# Fitting a nanobody to a helix-two turn-helix domain

How does a binder grip a surface that mixes oily side chains with acids, amides and exposed backbone? Burying nonpolar groups is favorable, but each polar group stripped of water needs a new partner. This site, on an integration host factor-like helix-two turn-helix domain-containing protein from Micrococcaceae, poses that problem across several helices and loops.

Target sequence: MALRELTQTERDTARQKALAARAERAEVKKGFGAGTLSFQQVLAAADSSEAVARLKTLELLESLPGVGRVTATRILEELHVSINRRLGGLGVKQRRALVARLAELG

Starting nanobody (VHH): EVQLVESGGGLVQPGRSLTLSCAASGFTIRGIFMGWYRQAPGKQRELVAAIFGSVTIYADSVKGRFTISRDNAKNSIYLQMNSLRPEDTALYYCAAEKGTIVTTTPYWGQGTQVTVSS

All structures and binding outcomes here come from a model, and none is measured. Residues are numbered sequentially along each chain, not by an antibody scheme. Mutations are always in the binder, and each candidate is compared with the parent, the best design so far.

## S54R/T100Q

What happens with arginine at CDR2 position 54 and glutamine at CDR3 position 100?

Prediction: The pair is expected to enhance affinity and is carried forward. S54 hydrogen-bonds to target E27; arginine keeps the backbone bond, adds a salt bridge and lies against target A23, E24 and E27. Position 100 stays peripheral. Binder G31 and G99 gain backbone bonds to target T36 and L37, respectively, while I101 leaves target F32 and L64. Covering more of the helix may help, but neither mutation is tested alone.

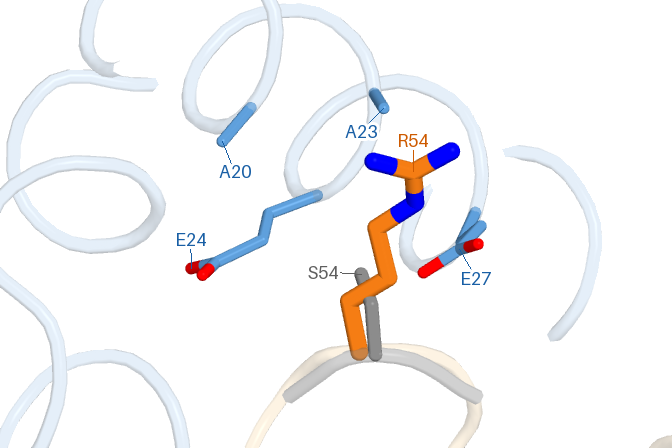
S54R, with the old side chain gray, the new one orange, and target A20, A23, E24 and E27 blue. Throughout, dashed lines are the polar contacts of just the one model drawn; the description keeps to bonds found in a majority of the models.

## V55L/E97R/T103N

How does a larger residue in CDR2 fare alongside a charge reversal and an asparagine in CDR3?

Prediction: A large loss is predicted, so the parent stays. L55 meets target E24 and A45 as valine does, and position 103 remains marginal. R97 loses glutamate's backbone hydrogen bond to target Q41, and the newly gained bonds to target T36 and L37 vanish. The combination may unsettle the fit along this loop.

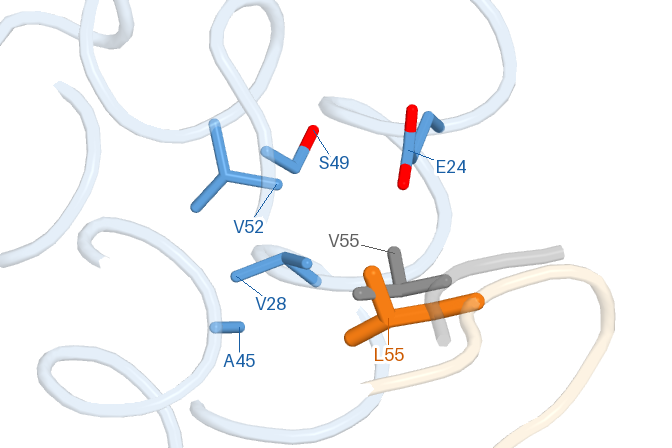
V55L beside target E24, V28, A45 and V52.

## I57D

What does aspartate do in place of this CDR2 isoleucine?

Prediction: The candidate is far less likely to bind, by the model. I57 rests on target A44, A45 and S48, whereas D57 meets target V92 in a different binding orientation. An alanine-rich patch probably cannot repay the cost of burying a charge.

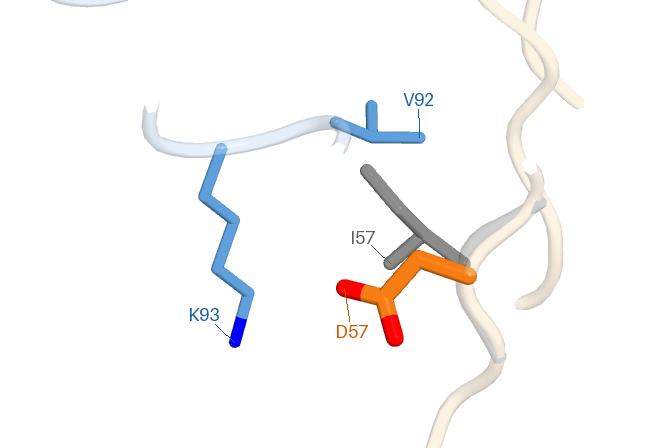
I57D near target V92 and K93, with the old binder laid onto the new pose.

## I101L

Does moving a methyl branch in CDR3 matter?

Prediction: It brings a predicted gain, and this candidate becomes the parent. The backbone bond with target F39 persists, while the side chain shifts its contact from target L102 to L64. Leucine branches farther from the backbone, which may suit this hydrophobic pocket better.

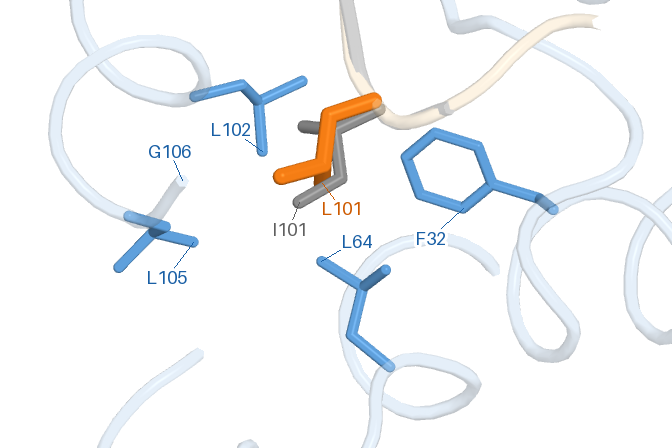
I101L among target F32, L64, L102 and L105.

## T56L/G99A/T104S

What follows from leucine in CDR2 with alanine and serine in CDR3?

Prediction: Together they are expected to enhance affinity, and all three are kept. A99 trades glycine's backbone bonds for packing against target T36, L37 and S38. Position 104 switches its hydrogen bond from target S38 to Q41, while position 56 still only grazes target S48. Binder F52 gains contact with target G31 and T36, and Y58 bonds to target S48, though some other backbone bonds go. Closer packing on the target loop is a plausible cause, with no single mutation isolated.

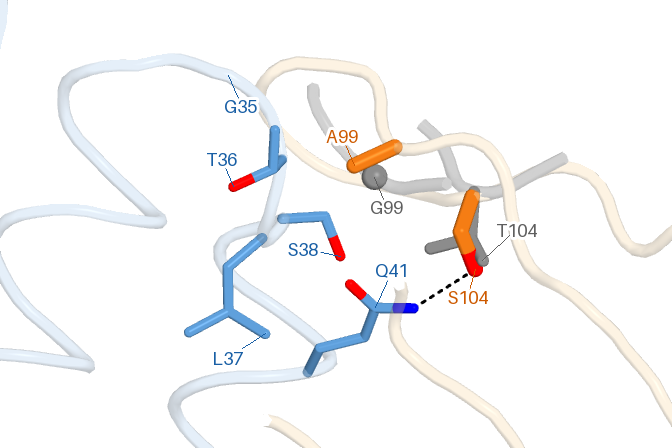
G99A and T104S beside target T36, L37, S38 and Q41.

## I57L/A99S

How do leucine at 57 and a hydroxyl at 99 compare with the parent?

Prediction: By the model, this candidate is less likely to bind. L57 keeps isoleucine's partners, and S99 adds hydrogen bonds to target T36 and Q41. However, binder E97 loses its bond to Q41, and V102 leaves target V99. The new bonds may not offset dehydrating the hydroxyl, though leucine's shape could also contribute.

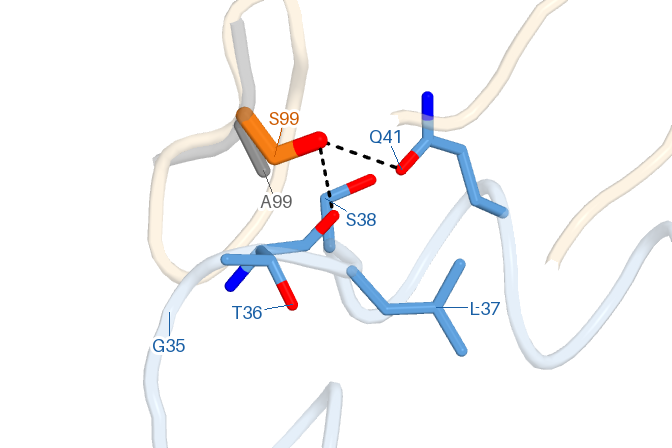
A99S beside target T36, L37, S38 and Q41.

## R54M/Y58Q/L101F

What if CDR2 takes methionine and glutamine while CDR3 takes phenylalanine?

Prediction: The result is a predicted loss. M54 still lies along the helix but cannot form the salt bridge, and Q58 retains the backbone bond to target S48. F101 keeps leucine's pocket contacts and reaches target G106, yet binder E97 and S104 both lose their bonds to target Q41. The bulkier ring may displace CDR3, although its effect is not isolated.

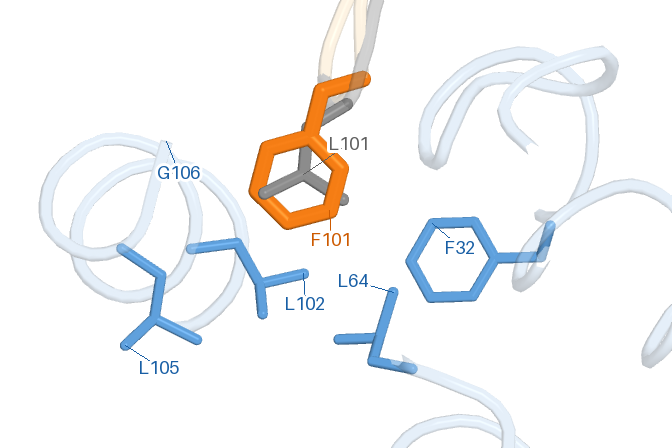
L101F among target F32, L64, L102, L105 and G106.

## F52V/I57Q

How does CDR2 respond to valine at 52 and glutamine at 57?

Prediction: These mutations are expected to reduce affinity sharply. In the parent, F52 covers target G31, T36 and L37, and I57 covers the alanine patch. The candidate cannot be placed reliably, so its contacts are unknown. Shrinking one hydrophobic residue and making the other polar probably weakens both footholds.

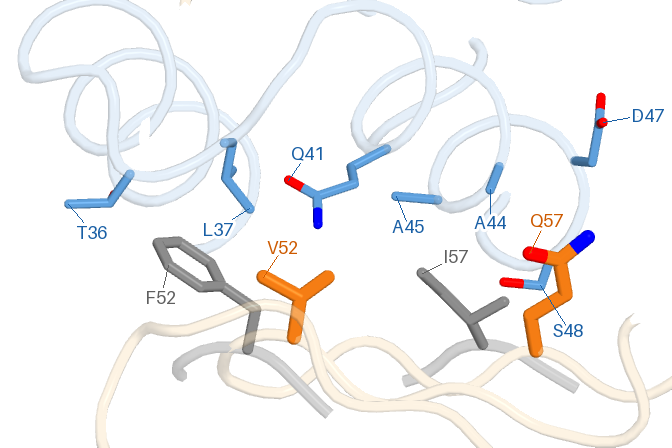
F52V and I57Q with target T36, L37, A44, A45 and S48.

## R54H/V102I

What comes of histidine at 54 and one more carbon at CDR3 position 102?

Prediction: Expected affinity is about unchanged, and the parent stays. H54 replaces the salt bridge to target E27 with a hydrogen bond. I102 keeps the backbone bond with target Q40 and contacts with target V99 and L102, but loses A103. Both sites appear to accommodate these substitutes.

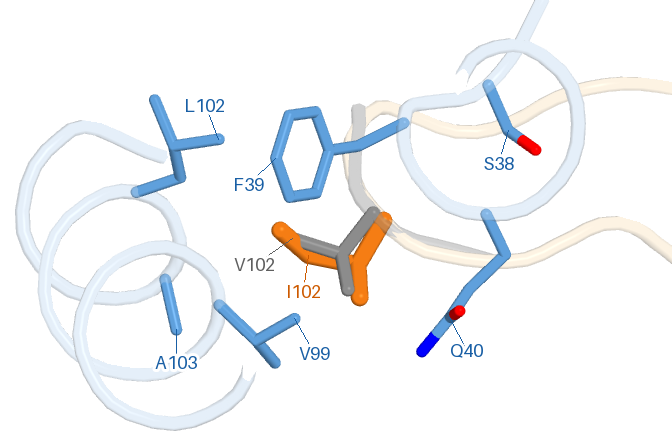
V102I near target Q40, V99, L102 and A103.

## T103S

Does removing a methyl group from this CDR3 threonine make a difference?

Prediction: The candidate is about as likely to bind as the parent, by the model. Threonine only brushes target S38 and Q40, and serine brushes S38, so the methyl probably contributes little.

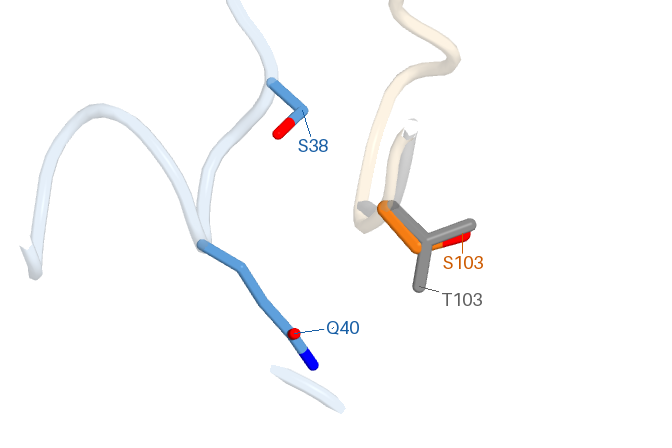
T103S beside target S38 and Q40.

## I57P

What is the effect of proline at 57?

Prediction: It gives a large predicted loss. Isoleucine's packing against target A44, A45 and S48 dwindles to a glancing contact with S48, and binder Y58 loses its backbone bond there. Proline is nonpolar, but its ring likely lacks the reach and distorts the strand.

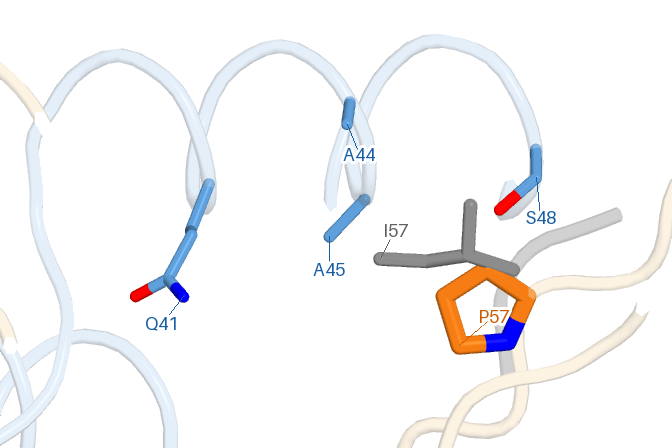
I57P near target Q41, A44, A45 and S48.

## F33L/L56R/S104I

How does the nanobody fare with one mutation in each CDR?

Prediction: Binding becomes much less likely, by the model. In the parent, F33 of CDR1 lies against target L37 and Q41, S104 hydrogen-bonds to Q41, and L56 is peripheral. No dependable complex emerges for the candidate. Removing both ring and hydroxyl may strip support from around Q41, but the added charge could matter too.

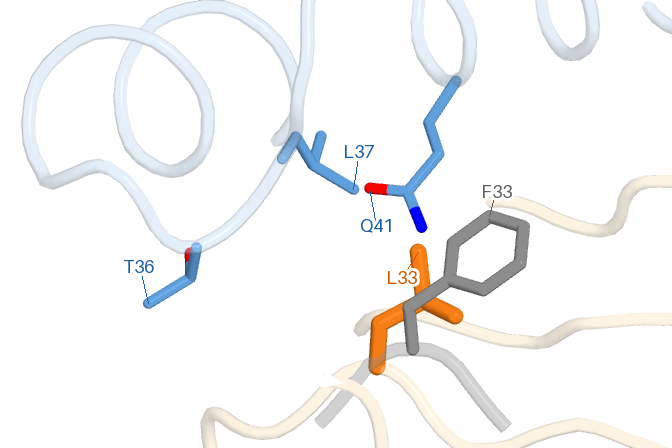
F33L with target T36, L37 and Q41.

## Y58N/V102F

What happens when position 58 gives up an aromatic ring and position 102 acquires one?

Prediction: The pair is expected to reduce affinity greatly. Both backbone bonds, to target S48 and Q40, survive. F102 touches target V99 and A103 but loses valine's contact with target L102, and binder F52 leaves target T36. Phenylalanine may be too large to settle against this helix.

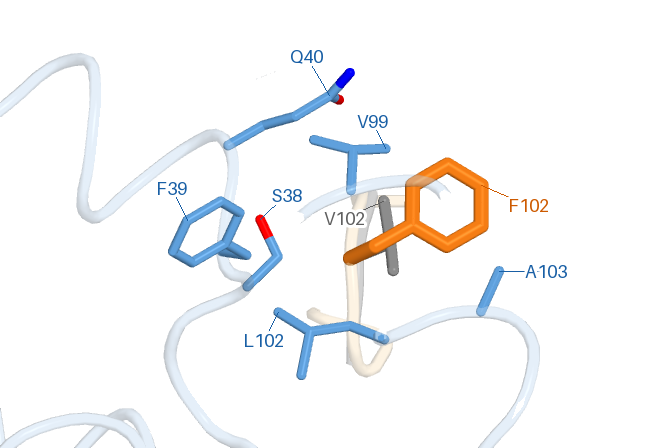
V102F near target Q40, V99, L102 and A103.

## Y58N

What does asparagine at 58 do alone?

Prediction: Little change is predicted, and the parent keeps tyrosine. The bond to target S48 uses the backbone and persists with either side chain. This points to V102F as the main source of the previous candidate's predicted loss.

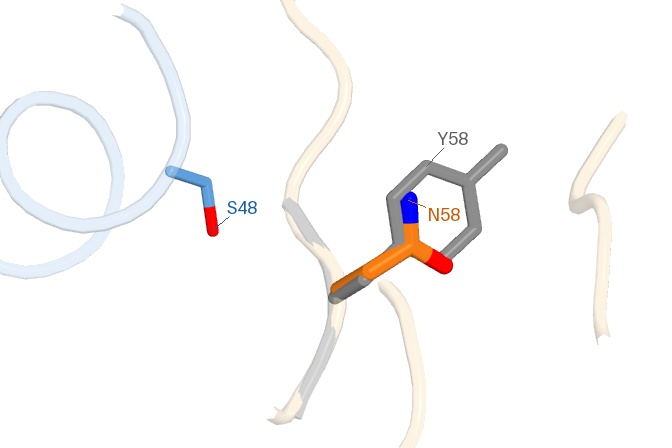
Y58N beside target S48.

## E97H

How does histidine compare with glutamate at CDR3 position 97?

Prediction: Modelled affinity stays about level. The hydrogen bond to target Q41 fades to a light touch, while binder V55 gains contact with target V52. That bond appears dispensable on its own.

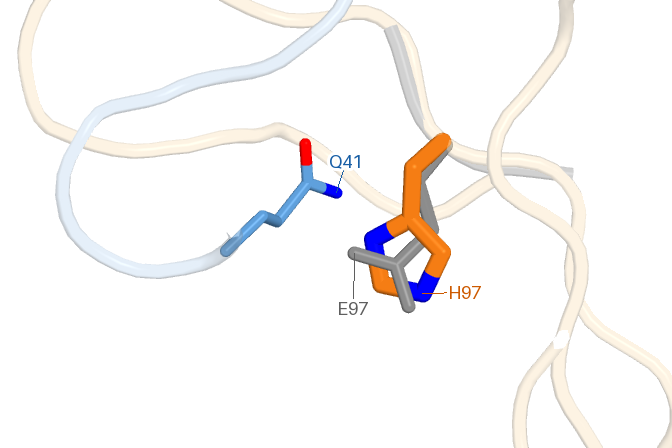
E97H beside target Q41.

## R54V

What if a short, nonpolar side chain replaces arginine at 54?

Prediction: There is no clear predicted gain or loss, so arginine stays. Valine still rests on target A23 and E24 but gives up both the salt bridge and the backbone bond to target E27, which binder V55 now touches. Packing seems able to stand in for charge pairing here.

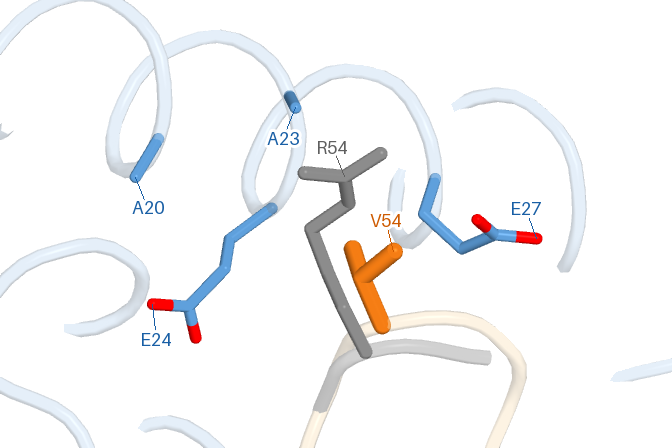
R54V beside target A20, A23, E24 and E27.

## A99S/V102L

How do serine at 99 and leucine at 102 behave together?

Prediction: They are expected to reduce affinity. S99 again bonds to target T36 and Q41, but no longer packs against target S38. Binder L102 retains valine's partners, while R54 loses its salt bridge. Both candidates carrying A99S fall behind, suggesting a preference for alanine, though neither isolates it.

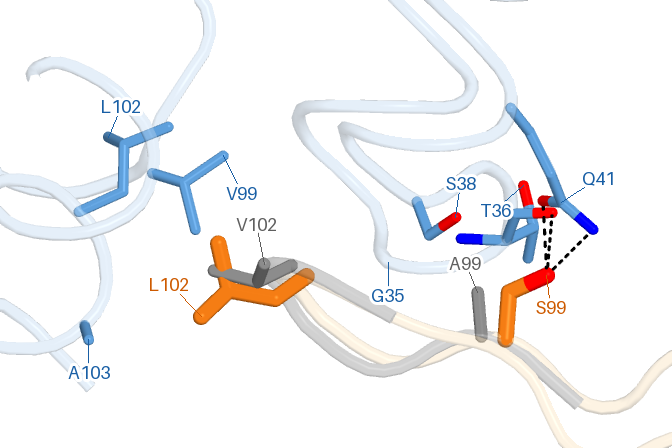
A99S and V102L with target T36, S38, Q41, V99, L102 and A103.

## R54F/I57N/V102D

What results from phenylalanine at 54, asparagine at 57 and aspartate at 102?

Prediction: The predicted loss is large, and the parent stands. The model finds no trustworthy placement, so new contacts cannot explain it. Binder I57 and V102 both cover largely nonpolar patches, where an amide and a carboxylate are probably costly to bury. Position 54 tolerates other substitutions and seems the less likely cause.

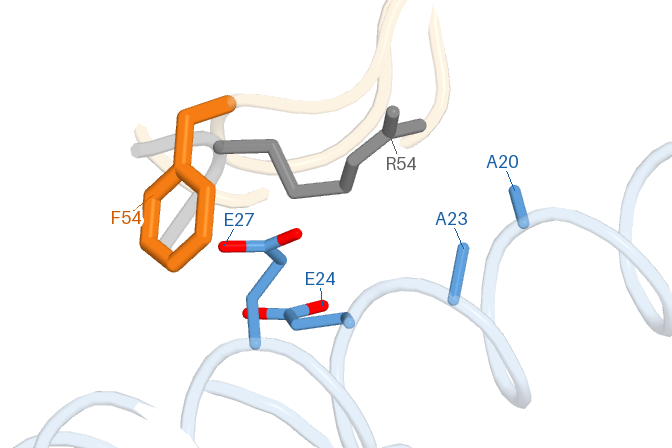
R54F with target A20, A23, E24 and E27.

## S54R/T56L/G99A/T100Q/I101L/T104S

The best design overall carries these six mutations. By the model, it is far more likely to bind than the starting nanobody, and its interface is predicted with confidence.

Final sequence: EVQLVESGGGLVQPGRSLTLSCAASGFTIRGIFMGWYRQAPGKQRELVAAIFGRVLIYADSVKGRFTISRDNAKNSIYLQMNSLRPEDTALYYCAAEKAQLVTSTPYWGQGTQVTVSS

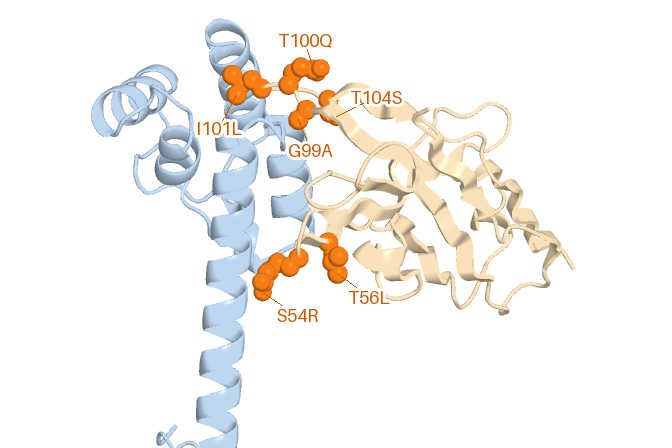
The whole final complex, with the target pale blue, the binder pale orange and side chains that differ from the start as orange spheres.

## What does this target want from a binder?

The predictions favor well-sized hydrophobic side chains supported by backbone hydrogen bonds. Isoleucine at 57 suits target A44, A45 and S48. Leucine at 101 fits among target F32, L64, L102 and L105, and valine or isoleucine at 102 covers target V99 and L102, while these two binder positions pair their backbones with target F39 and Q40.

Around target L37, the favored design uses F33, F52 and A99, with S104 bonding to target Q41, although the evidence for these comes from combined mutations. Position 54 accepts arginine, histidine or valine, and Y58N, E97H and T103S each make little predicted difference.

The predictions argue against polar residues or proline at 57 and phenylalanine at 102. More tentatively, they disfavor aspartate at 102, serine at 99, phenylalanine at 101 and removing the rings at 33 and 52.